Reshaping a nanobody against Streptomyces signal peptidase I

The target is signal peptidase I from Streptomyces: MPAVIAGGALVVWARRAFLYSTVEGHSMEPTLYAGDRLLVRRVSAKRLRVGDLVVCPVQLPGGAVFLAPPRETLPRLWVKRLAALAGDPMPPGMVAAGYNGTVPPGAAVLLGDNPAASTDSRAVGPVPLGPVLGRVVWRAGVSRGGSPAARSGG

The starting binder is a 123-residue nanobody: QVQLVESGGGLVQAGGSLRLSCAASGAISSFWYMTWFRQAPGKEREFVAAVFGSGGSTTYLPSVKGRFTISRDNAKNTVYLQMSSLKPEDTAVYYCGGREIPPGGGSPSKYYWGQGTQVTVSS

Backbone model:
């Protein structure tokens, strides 16, 4: 029985369904720390919910995205919290940045959990939901005095 | 489902004070944050103030900061907006709102609204 073929099919499926990422920077502290490893489930925009930790290409004002340098296979990525979806009232943090009212159609508000260290929708406005790659389903990281942060939010 | 009911609106002279209340039919601890929005005639609804459930931090529209104070009383399941130094431009229908803590399991987090209470500031 060619168990190697069966194992290969499972690996191909996992690569298509999931993305591995490592946290850089401090924008999601204390939820995530630099060096934490993330398993991201690739999901369509329709499956994203307020409260999800999501991964997407870095967003620039006016809807532009940050392109990856030539040596990289993926663009530079944000990991942020999905704070609001189209039709929702603008989250409180956005008002200080000059955004009020409701989130436009097709858009979302992405915010870092550490406002002092986060460049996010406060700087660039509501962002298109389509480029979001998926949501974090598992995380493992540096131990913080014996309190594991590795359990998936569910 | 939670119902939000505003009260305390009315007519007040410029420079005056008014306290709005928002009574919730369920525990306000089930909300990530509670808000006040307002809508003047012919204008879009705009954020005024928020208070977060954990830690009690607050956020304000810049034009009301220093004049308005949002607060919460978990035991009474009530959120307040204390308004001072009122101006005619504060005239609006004031709405209580709240973002439900995400319930998990793929269920959407809902945003709840009250029906509003009128505030009129006369010059």
């Amino acid at each position: 029985m060619p168990a190697v073929i069966a194992g290969g099919a499972l690996v191909v499926w996992a690569r298509r369904a999931f993305l591995y990422s490592t946290v850089e920077g401090h924008s999601m502290e204390p939820t995530l720390y630099a060096g934490d490893r993330l398993l991201v489930r690739r999901v369509s925009a329709k499956r994203l919910r307020v409260g999800d930790l999501v991964v997407c290409p870095v967003q620039l004002p006016g809807g532009a995205v940050f392109l990856a340098p030539p040596r990289e296979t993926l663009p530079r990525l944000w990991v942020k919290r999905l704070a609001a979806l189209a039709g929702d009232p603008m989250p409180p943090g956005m008002v200080a940045a000059g955004y009020n009212g409701t989130v436009p159609p097709g858009a979302a508000v992405l915010l870092g959990d550490n406002p002092a260290a986060s460049t996010d929708s406060r700087a660039v406005g509501p962002v298109p939901l389509g480029p979001v790659l998926g949501r974090v389903v598992w995380r493992a990281g540096v131990s913080r005095g014996g309190s594991p942060a590795a359990r998936s939010g569910g | 489902q939670v119902q939000l009911v505003e009260s305390g609106g009315g007519l007040v002279q410029a420079g005056g004070s008014l306290r709005l209340s928002c009574a919730a039919s369920g525990a306000i601890s089930s909300f990530w944050y509670m808000t006040w929005f307002r809508q003047a005639p012919g204008k879009e609804r705009e954020f005024v103030a928020a208070v977060f459930g954990s830690g009690g931090s607050t956020t304000y529209l810049p034009s009301v900061k220093g004049r308005f104070t949002i607060s919460r009383d978990n035991a009474k399941n009530t959120v307040y907006l204390q308004m001072s130094s009122l101006k005619p431009e504060d005239t609006a229908v004031y709405y209580c709102g709240g973002r439900e803590i995400p319930p998990g399991g793929g269920s959407p987090s809902k945003y709840y609204w009250g029906q509003g209470t009128q505030v009129t500031v006369s010059s």

The nanobody's CDR1, CDR2 and framework gather around the target's Pro89 in a loop, Pro92 and Val95 in a helix, and Arg81 in a strand. CDR3 reaches target Arg49, Val50, Gly51 and Asp88. Every structure and binding outcome here is computed, not measured.

Numbering runs sequentially along each chain. Mutated residues always belong to the binder, and the residues they touch to the target. The starting nanobody is the first lead.

1. Thr59 to Ala changes a CDR2 contact with Pro92. In CDR3, Pro102 to Phe, Gly106 to Gln and Tyr111 to His alter contacts with Gly51, Arg49 and Pro89, respectively. The mutations severely compromise predicted affinity. No reliable pose emerges, and with four contacts disturbed together, none can be singled out.

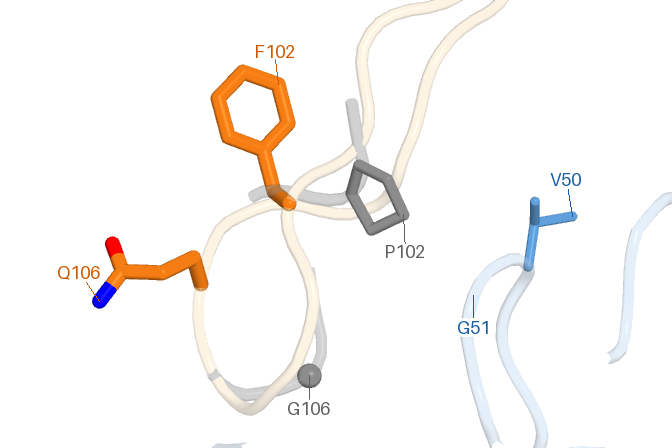
Pro102 to Phe and Gly106 to Gln near target Val50 and Gly51, with old side chains gray, new ones orange and the target blue. These views use one predicted model apiece and draw its polar contacts as dashes; the description keeps to bonds found in a majority of the models.

2. Gly105 to Trp, Gly106 to Arg and Pro108 to Gly all fall in CDR3. Gly105 has no steady contact, Gly106's backbone hydrogen-bonds to Arg49, and Pro108 grazes Arg49. The set hardly moves predicted binding, so the lead stays. Trp105 brushes the target's tail, while Arg106 hydrogen-bonds to Arg47's backbone and rests on Arg135. Repulsion from Arg49 and Arg135 may offset those gains.

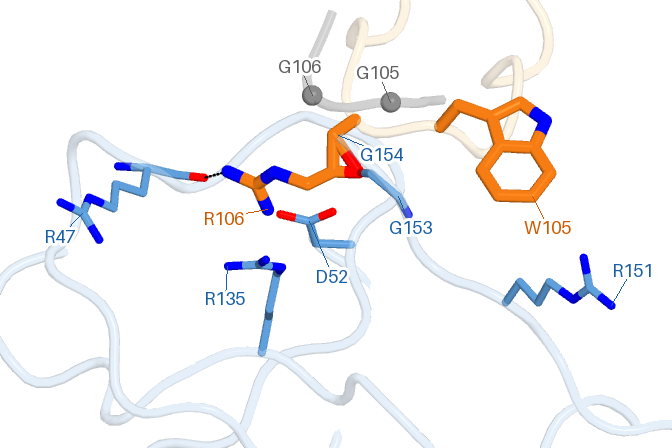
Gly106 to Arg and Gly105 to Trp, with target Arg47, Arg135 and Gly153.

3. Gly106 to Arg and Pro108 to Gly now come as a pair, again at the two positions touching Arg49. The predicted interface becomes much weaker, with no dependable pose. Only Trp105 separates this design from the previous one, so it appears to compensate here, although its faint contacts don't explain how.

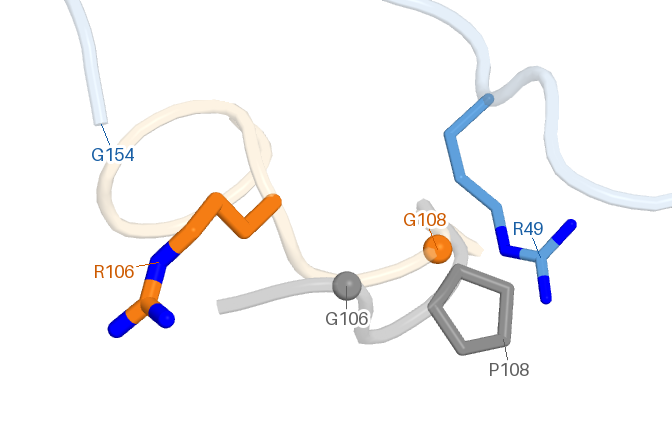
Gly106 to Arg and Pro108 to Gly, with target Arg49 and Gly154.

4. Phe52 to Tyr adds a hydroxyl to a CDR2 ring lying against Pro92, and Gly105 to Trp enlarges a position with no steady contact. The computed verdict is strongly unfavorable. The binder cannot be placed with confidence, so any help from Trp105 seems to depend on its surroundings.

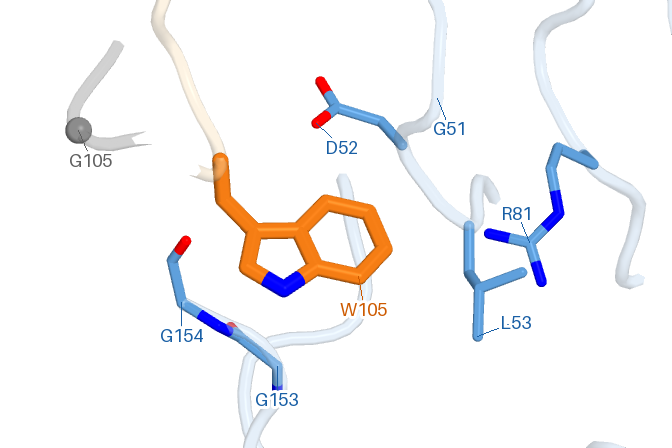
Gly105 to Trp, with target Gly51, Asp52, Leu53 and Arg81.

5. Met34 to Val in CDR1 and Ile101 to Leu in CDR3 change residues without steady contacts. They join Phe52 to Tyr, against Pro92, and Gly106 to Arg, at the Arg49 hydrogen bond. This design ranks higher for predicted binding and becomes the current lead. The pose shifts: Tyr52 stays on Pro92, and Arg106 lies against Arg135 despite their like charges. Binder Trp32, Tyr33 and Pro102 gain packing on Ala83, Pro91 and Arg81, respectively, while binder Phe47 loses a backbone hydrogen bond to Asn100. The broader packing may explain the gain, which belongs to all four mutations together.

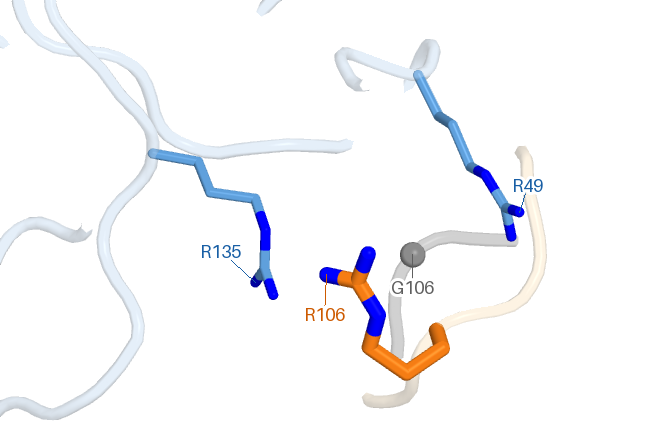
Gly106 to Arg, with target Arg49 and Arg135.

6. Pro103 to Ser and Ser107 to Gly change two CDR3 residues that make no steady contact. The binder is expected to hold the target far less avidly, and no credible pose forms. Contacts offer no explanation, though both mutations could loosen the loop.

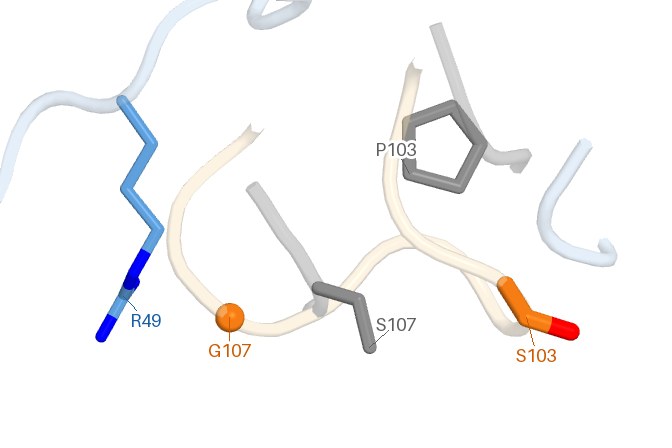
Ser107 to Gly and Pro103 to Ser, with target Arg49.

7. Ser107 to Gly, at a position still lacking contacts, is paired with Pro108 to Gly, which removes a ring resting on Arg49. The mutations boost predicted affinity, and both enter the current lead. Gly107's backbone now hydrogen-bonds to Asp52, and Gly108 makes a backbone-to-backbone hydrogen bond with Val50. Glycine bends readily and, unlike proline, has an amide hydrogen to donate, which probably helps the loop fit this stretch.

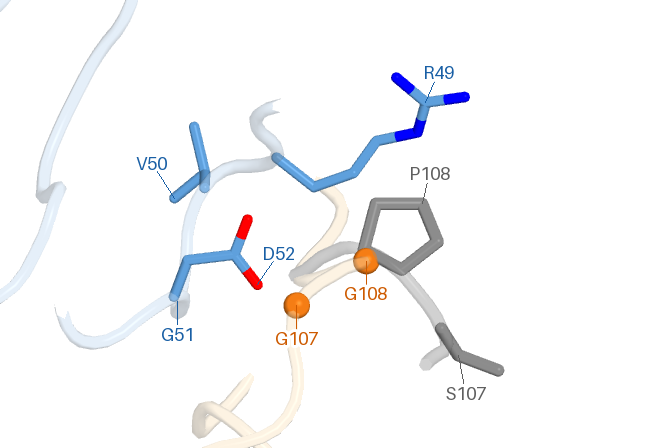
Ser107 to Gly and Pro108 to Gly, with target Arg49, Val50, Gly51 and Asp52.

8. Gly104 to Ser, Gly105 to Arg and Tyr111 to Gln come next. Gly104 has no steady partner, Gly105 skims Gly51, Asp52, Leu53 and Arg81, and Tyr111 packs against Pro89. The trio badly impairs predicted binding and leaves no trustworthy pose. A positive charge near Arg81, or the loss of a ring against Pro89, could be responsible.

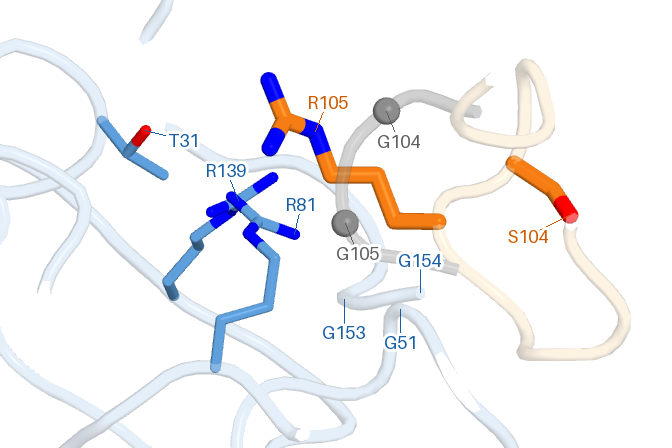
Gly105 to Arg and Gly104 to Ser, with target Gly51, Arg81 and Arg139.

9. Arg99 to Leu replaces a CDR3 residue that packs on Val50 and forms a salt bridge with Asp88. Alongside come Arg106 to Gly, now only grazing Gly51 and Asp52, and Gly107 to Ser, at the Asp52 hydrogen bond. The modelled interface becomes far weaker, without a convincing pose. Leucine cannot pair with a carboxylate, making the salt bridge a natural suspect.

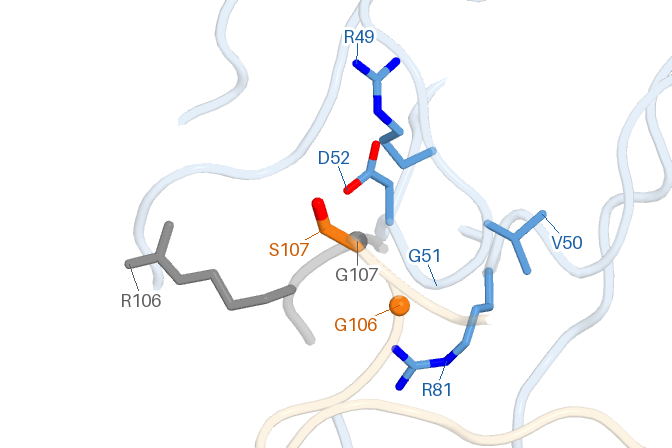
Gly107 to Ser and Arg106 to Gly, with target Val50, Gly51 and Asp52.

10. Arg106 to Gly and Gly107 to Ser return beside Asp52, with Leu101 to Ile, which has no steady contact, and Gly105 to Leu, which skims the surface around Leu53. The computed verdict is neutral, and the lead is unchanged. Leu105 packs against Leu53, Val136 and Trp138, and Ser107 keeps a hydrogen bond to Asp52. That points toward Arg99 in design 9, although the new packing could be masking a cost.

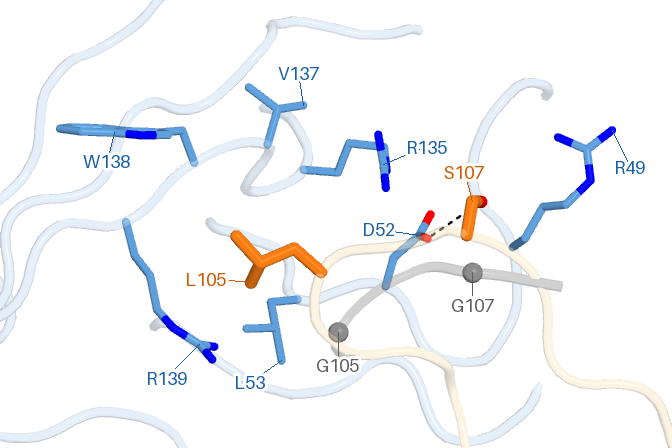
Gly105 to Leu and Gly107 to Ser, with target Asp52, Leu53 and Trp138.

11. Gly53 to Ser in CDR2 and Pro103 to Ser, both without steady contacts, accompany Gly105 to Trp, at the light contact around Leu53. The design ranks above the current lead for predicted binding and replaces it. Neither serine gains a steady partner, but Trp105 packs against Leu53, Val136, Arg139 and Ser152, and binder Gly104 gains a backbone hydrogen bond to Arg81. A broad ring plausibly suits this partly hydrophobic patch, though the serines may contribute by shaping the loops.

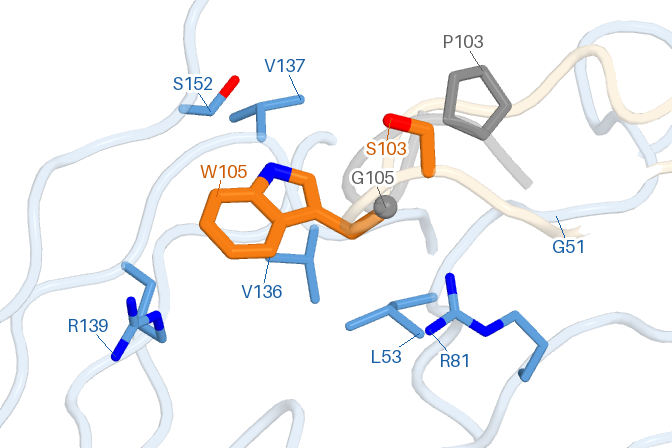
Gly105 to Trp and Pro103 to Ser, with target Leu53, Val136, Arg139 and Ser152.

12. Tyr52 to Trp replaces a ring that lies on Pro92 and, in the current lead, hydrogen-bonds to Gly93's backbone. Tyr111 to Leu replaces the ring on Pro89. The binder is predicted to bind far less avidly. Both new residues still touch their prolines, but the Gly93 bond disappears and binder Trp113 loses Pro89. Tyrosine's hydroxyl and flat face probably fit these spots more closely.

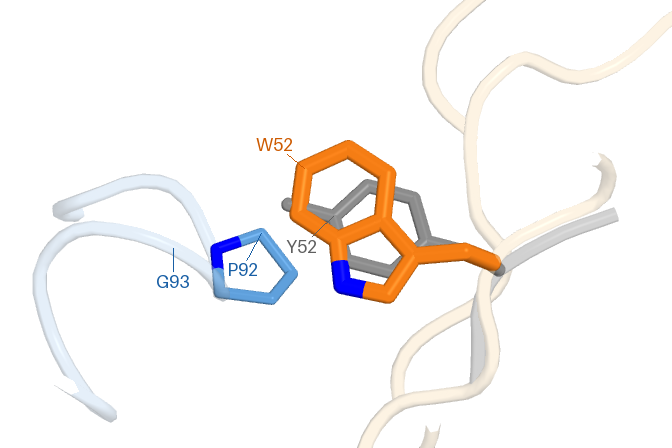
Tyr52 to Trp, with target Pro92 and Gly93.

13. Ala50 to Phe in CDR2, Pro102 to Thr and Gly108 to Phe alter, in turn, packing on Pro92, packing on Gly51 and Arg81, and a backbone bond to Val50. The mutations sharply reduce predicted affinity, and no reliable pose remains. Two large rings may crowd places where small residues sit close to the target.

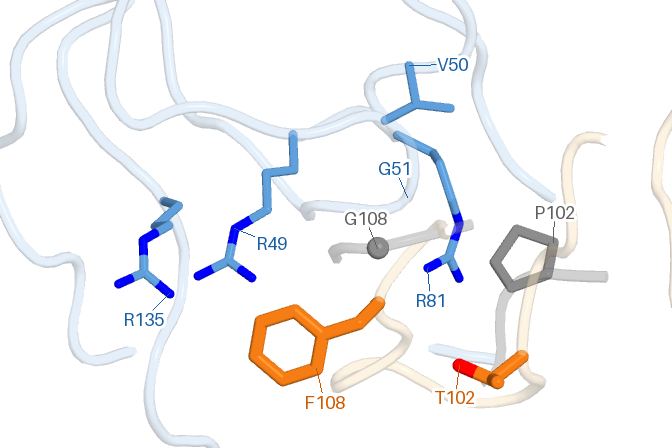
Gly108 to Phe and Pro102 to Thr, with target Val50, Gly51 and Arg81.

14. Trp105 to Leu shrinks the side chain on the Leu53 and Val136 patch, while Gly107 to Ser revisits the Asp52 bond. The pair leaves predicted binding about level, and the lead stands. Leu105 packs on Val137 and Trp138 and hydrogen-bonds to Arg135 through its backbone. Ser107 holds Asp52, while binder Gly104 loses its bond to Arg81. The new contacts seem to balance the lost ones.

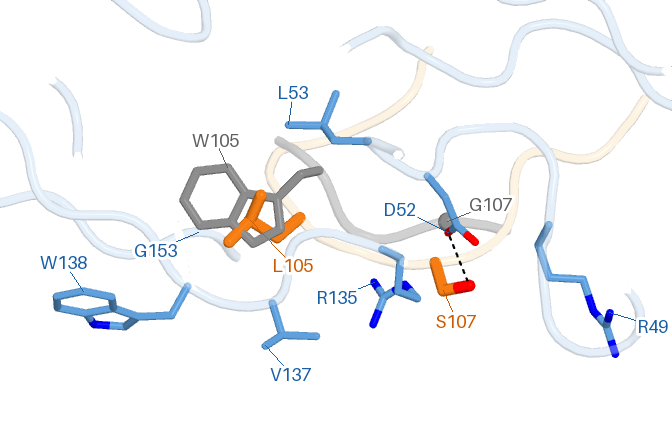
Trp105 to Leu and Gly107 to Ser, with target Asp52, Arg135, Val137 and Trp138.

15. Pro102 to Ile changes the residue against Gly51 and Arg81, and Gly107 to Tyr changes the one bonded to Asp52. The predicted interface becomes much weaker, with no confident placement. Proline may be bracing the loop, or tyrosine may be too large where glycine and serine fit.

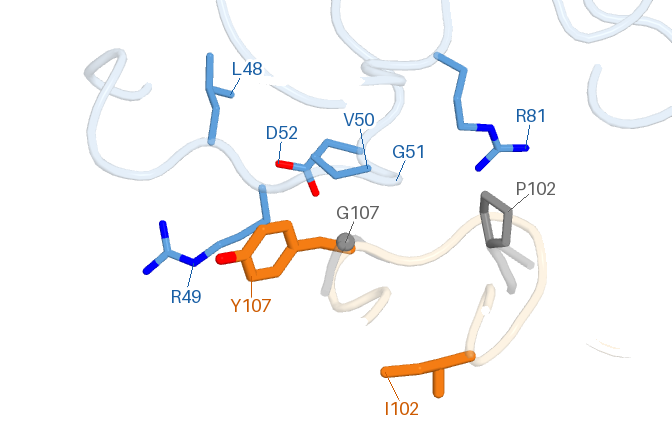
Gly107 to Tyr and Pro102 to Ile, with target Gly51, Asp52 and Arg81.

16. Arg99 to Phe changes the partner of Val50 and Asp88, and Gly107 to Asp changes the partner of Asp52. The computed verdict is heavily unfavorable, and no dependable pose is found. Losing the salt bridge and setting one aspartate beside another are both plausible costs.

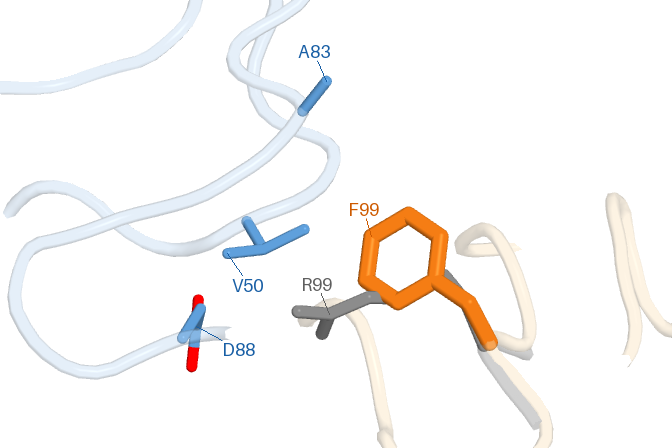
Arg99 to Phe, with target Val50, Ala83 and Asp88.

17. Arg99 to Gln puts a neutral polar residue at the Asp88 salt bridge, together with Gly107 to Ser at the Asp52 bond. The design ranks far below the current lead for predicted binding and has no credible pose. Since Ser107 is tolerated in designs 10 and 14, the missing positive charge is the likelier cause.

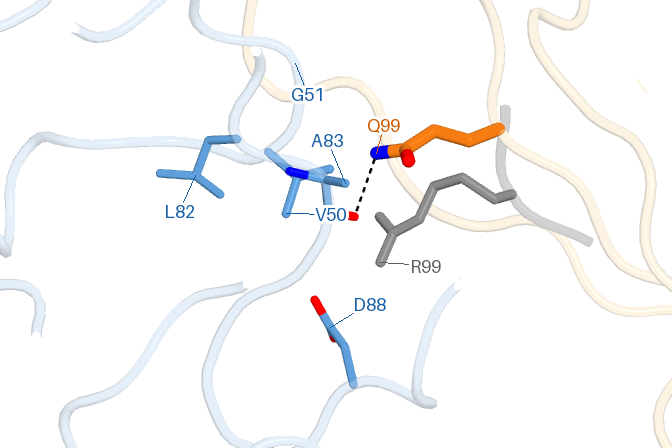
Arg99 to Gln, with target Val50, Ala83 and Asp88.

18. Arg106 to Leu changes a residue that only brushes Gly51 and Asp52. Ser109 to Arg changes one that packs on Val50 and hydrogen-bonds with it backbone to backbone. The binder is expected to bind much less avidly, and its pose is unresolved. A long, charged side chain may disrupt that close pairing, though Leu106 could share the blame.

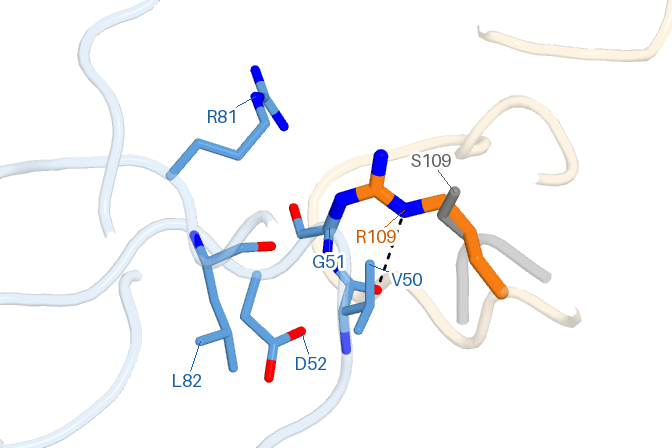
Ser109 to Arg, with target Val50, Gly51, Asp52 and Arg81.

The best design overall is design 11, which also carries the mutations of designs 5 and 7. It ranks far above the start for predicted binding, with a confidently modelled interface.

Its sequence is: QVQLVESGGGLVQAGGSLRLSCAASGAISSFWYVTWFRQAPGKEREFVAAVYSSGGSTTYLPSVKGRFTISRDNAKNTVYLQMSSLKPEDTAVYYCGGRELPSGWRGGSKYYWGQGTQVTVSS

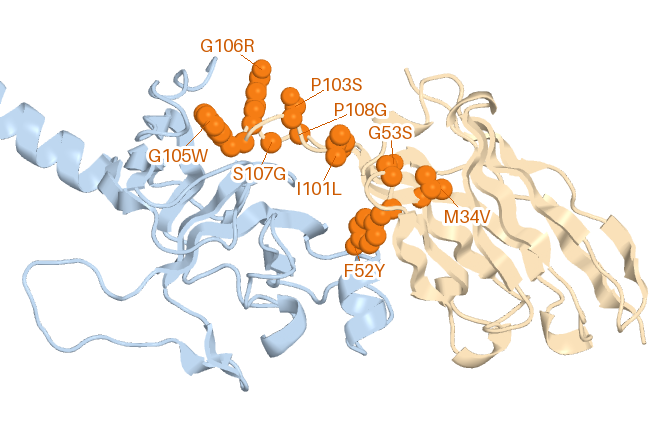
The final complex, with the target pale blue, the binder pale orange and side chains that differ from the start as orange spheres.

So what does this target want? Mutations always come in groups here, so single-position preferences are inferences. The predictions favor aromatic rings against the target's prolines: binder Phe37, Tyr111 and Trp113 on Pro89, and Tyr33, Phe47 and Tyr52 around Pro92, with little Ala50 alongside. Tyr52 also bonds to Gly93.

In CDR3, they favor Arg99 opposite target Asp88 and Pro102 against Gly51 and Arg81. Small residues at binder positions 107 to 109 let the loop hydrogen-bond along target Val50 and Asp52. Once it lies there, tryptophan or leucine at 105 can cover the target strands around Leu53 and Val136.

The predictions argue against removing the charge at binder position 99, replacing Pro102 or Tyr111, and adding bulk at 50 or 107 to 109. Every design making one of those changes fares far worse.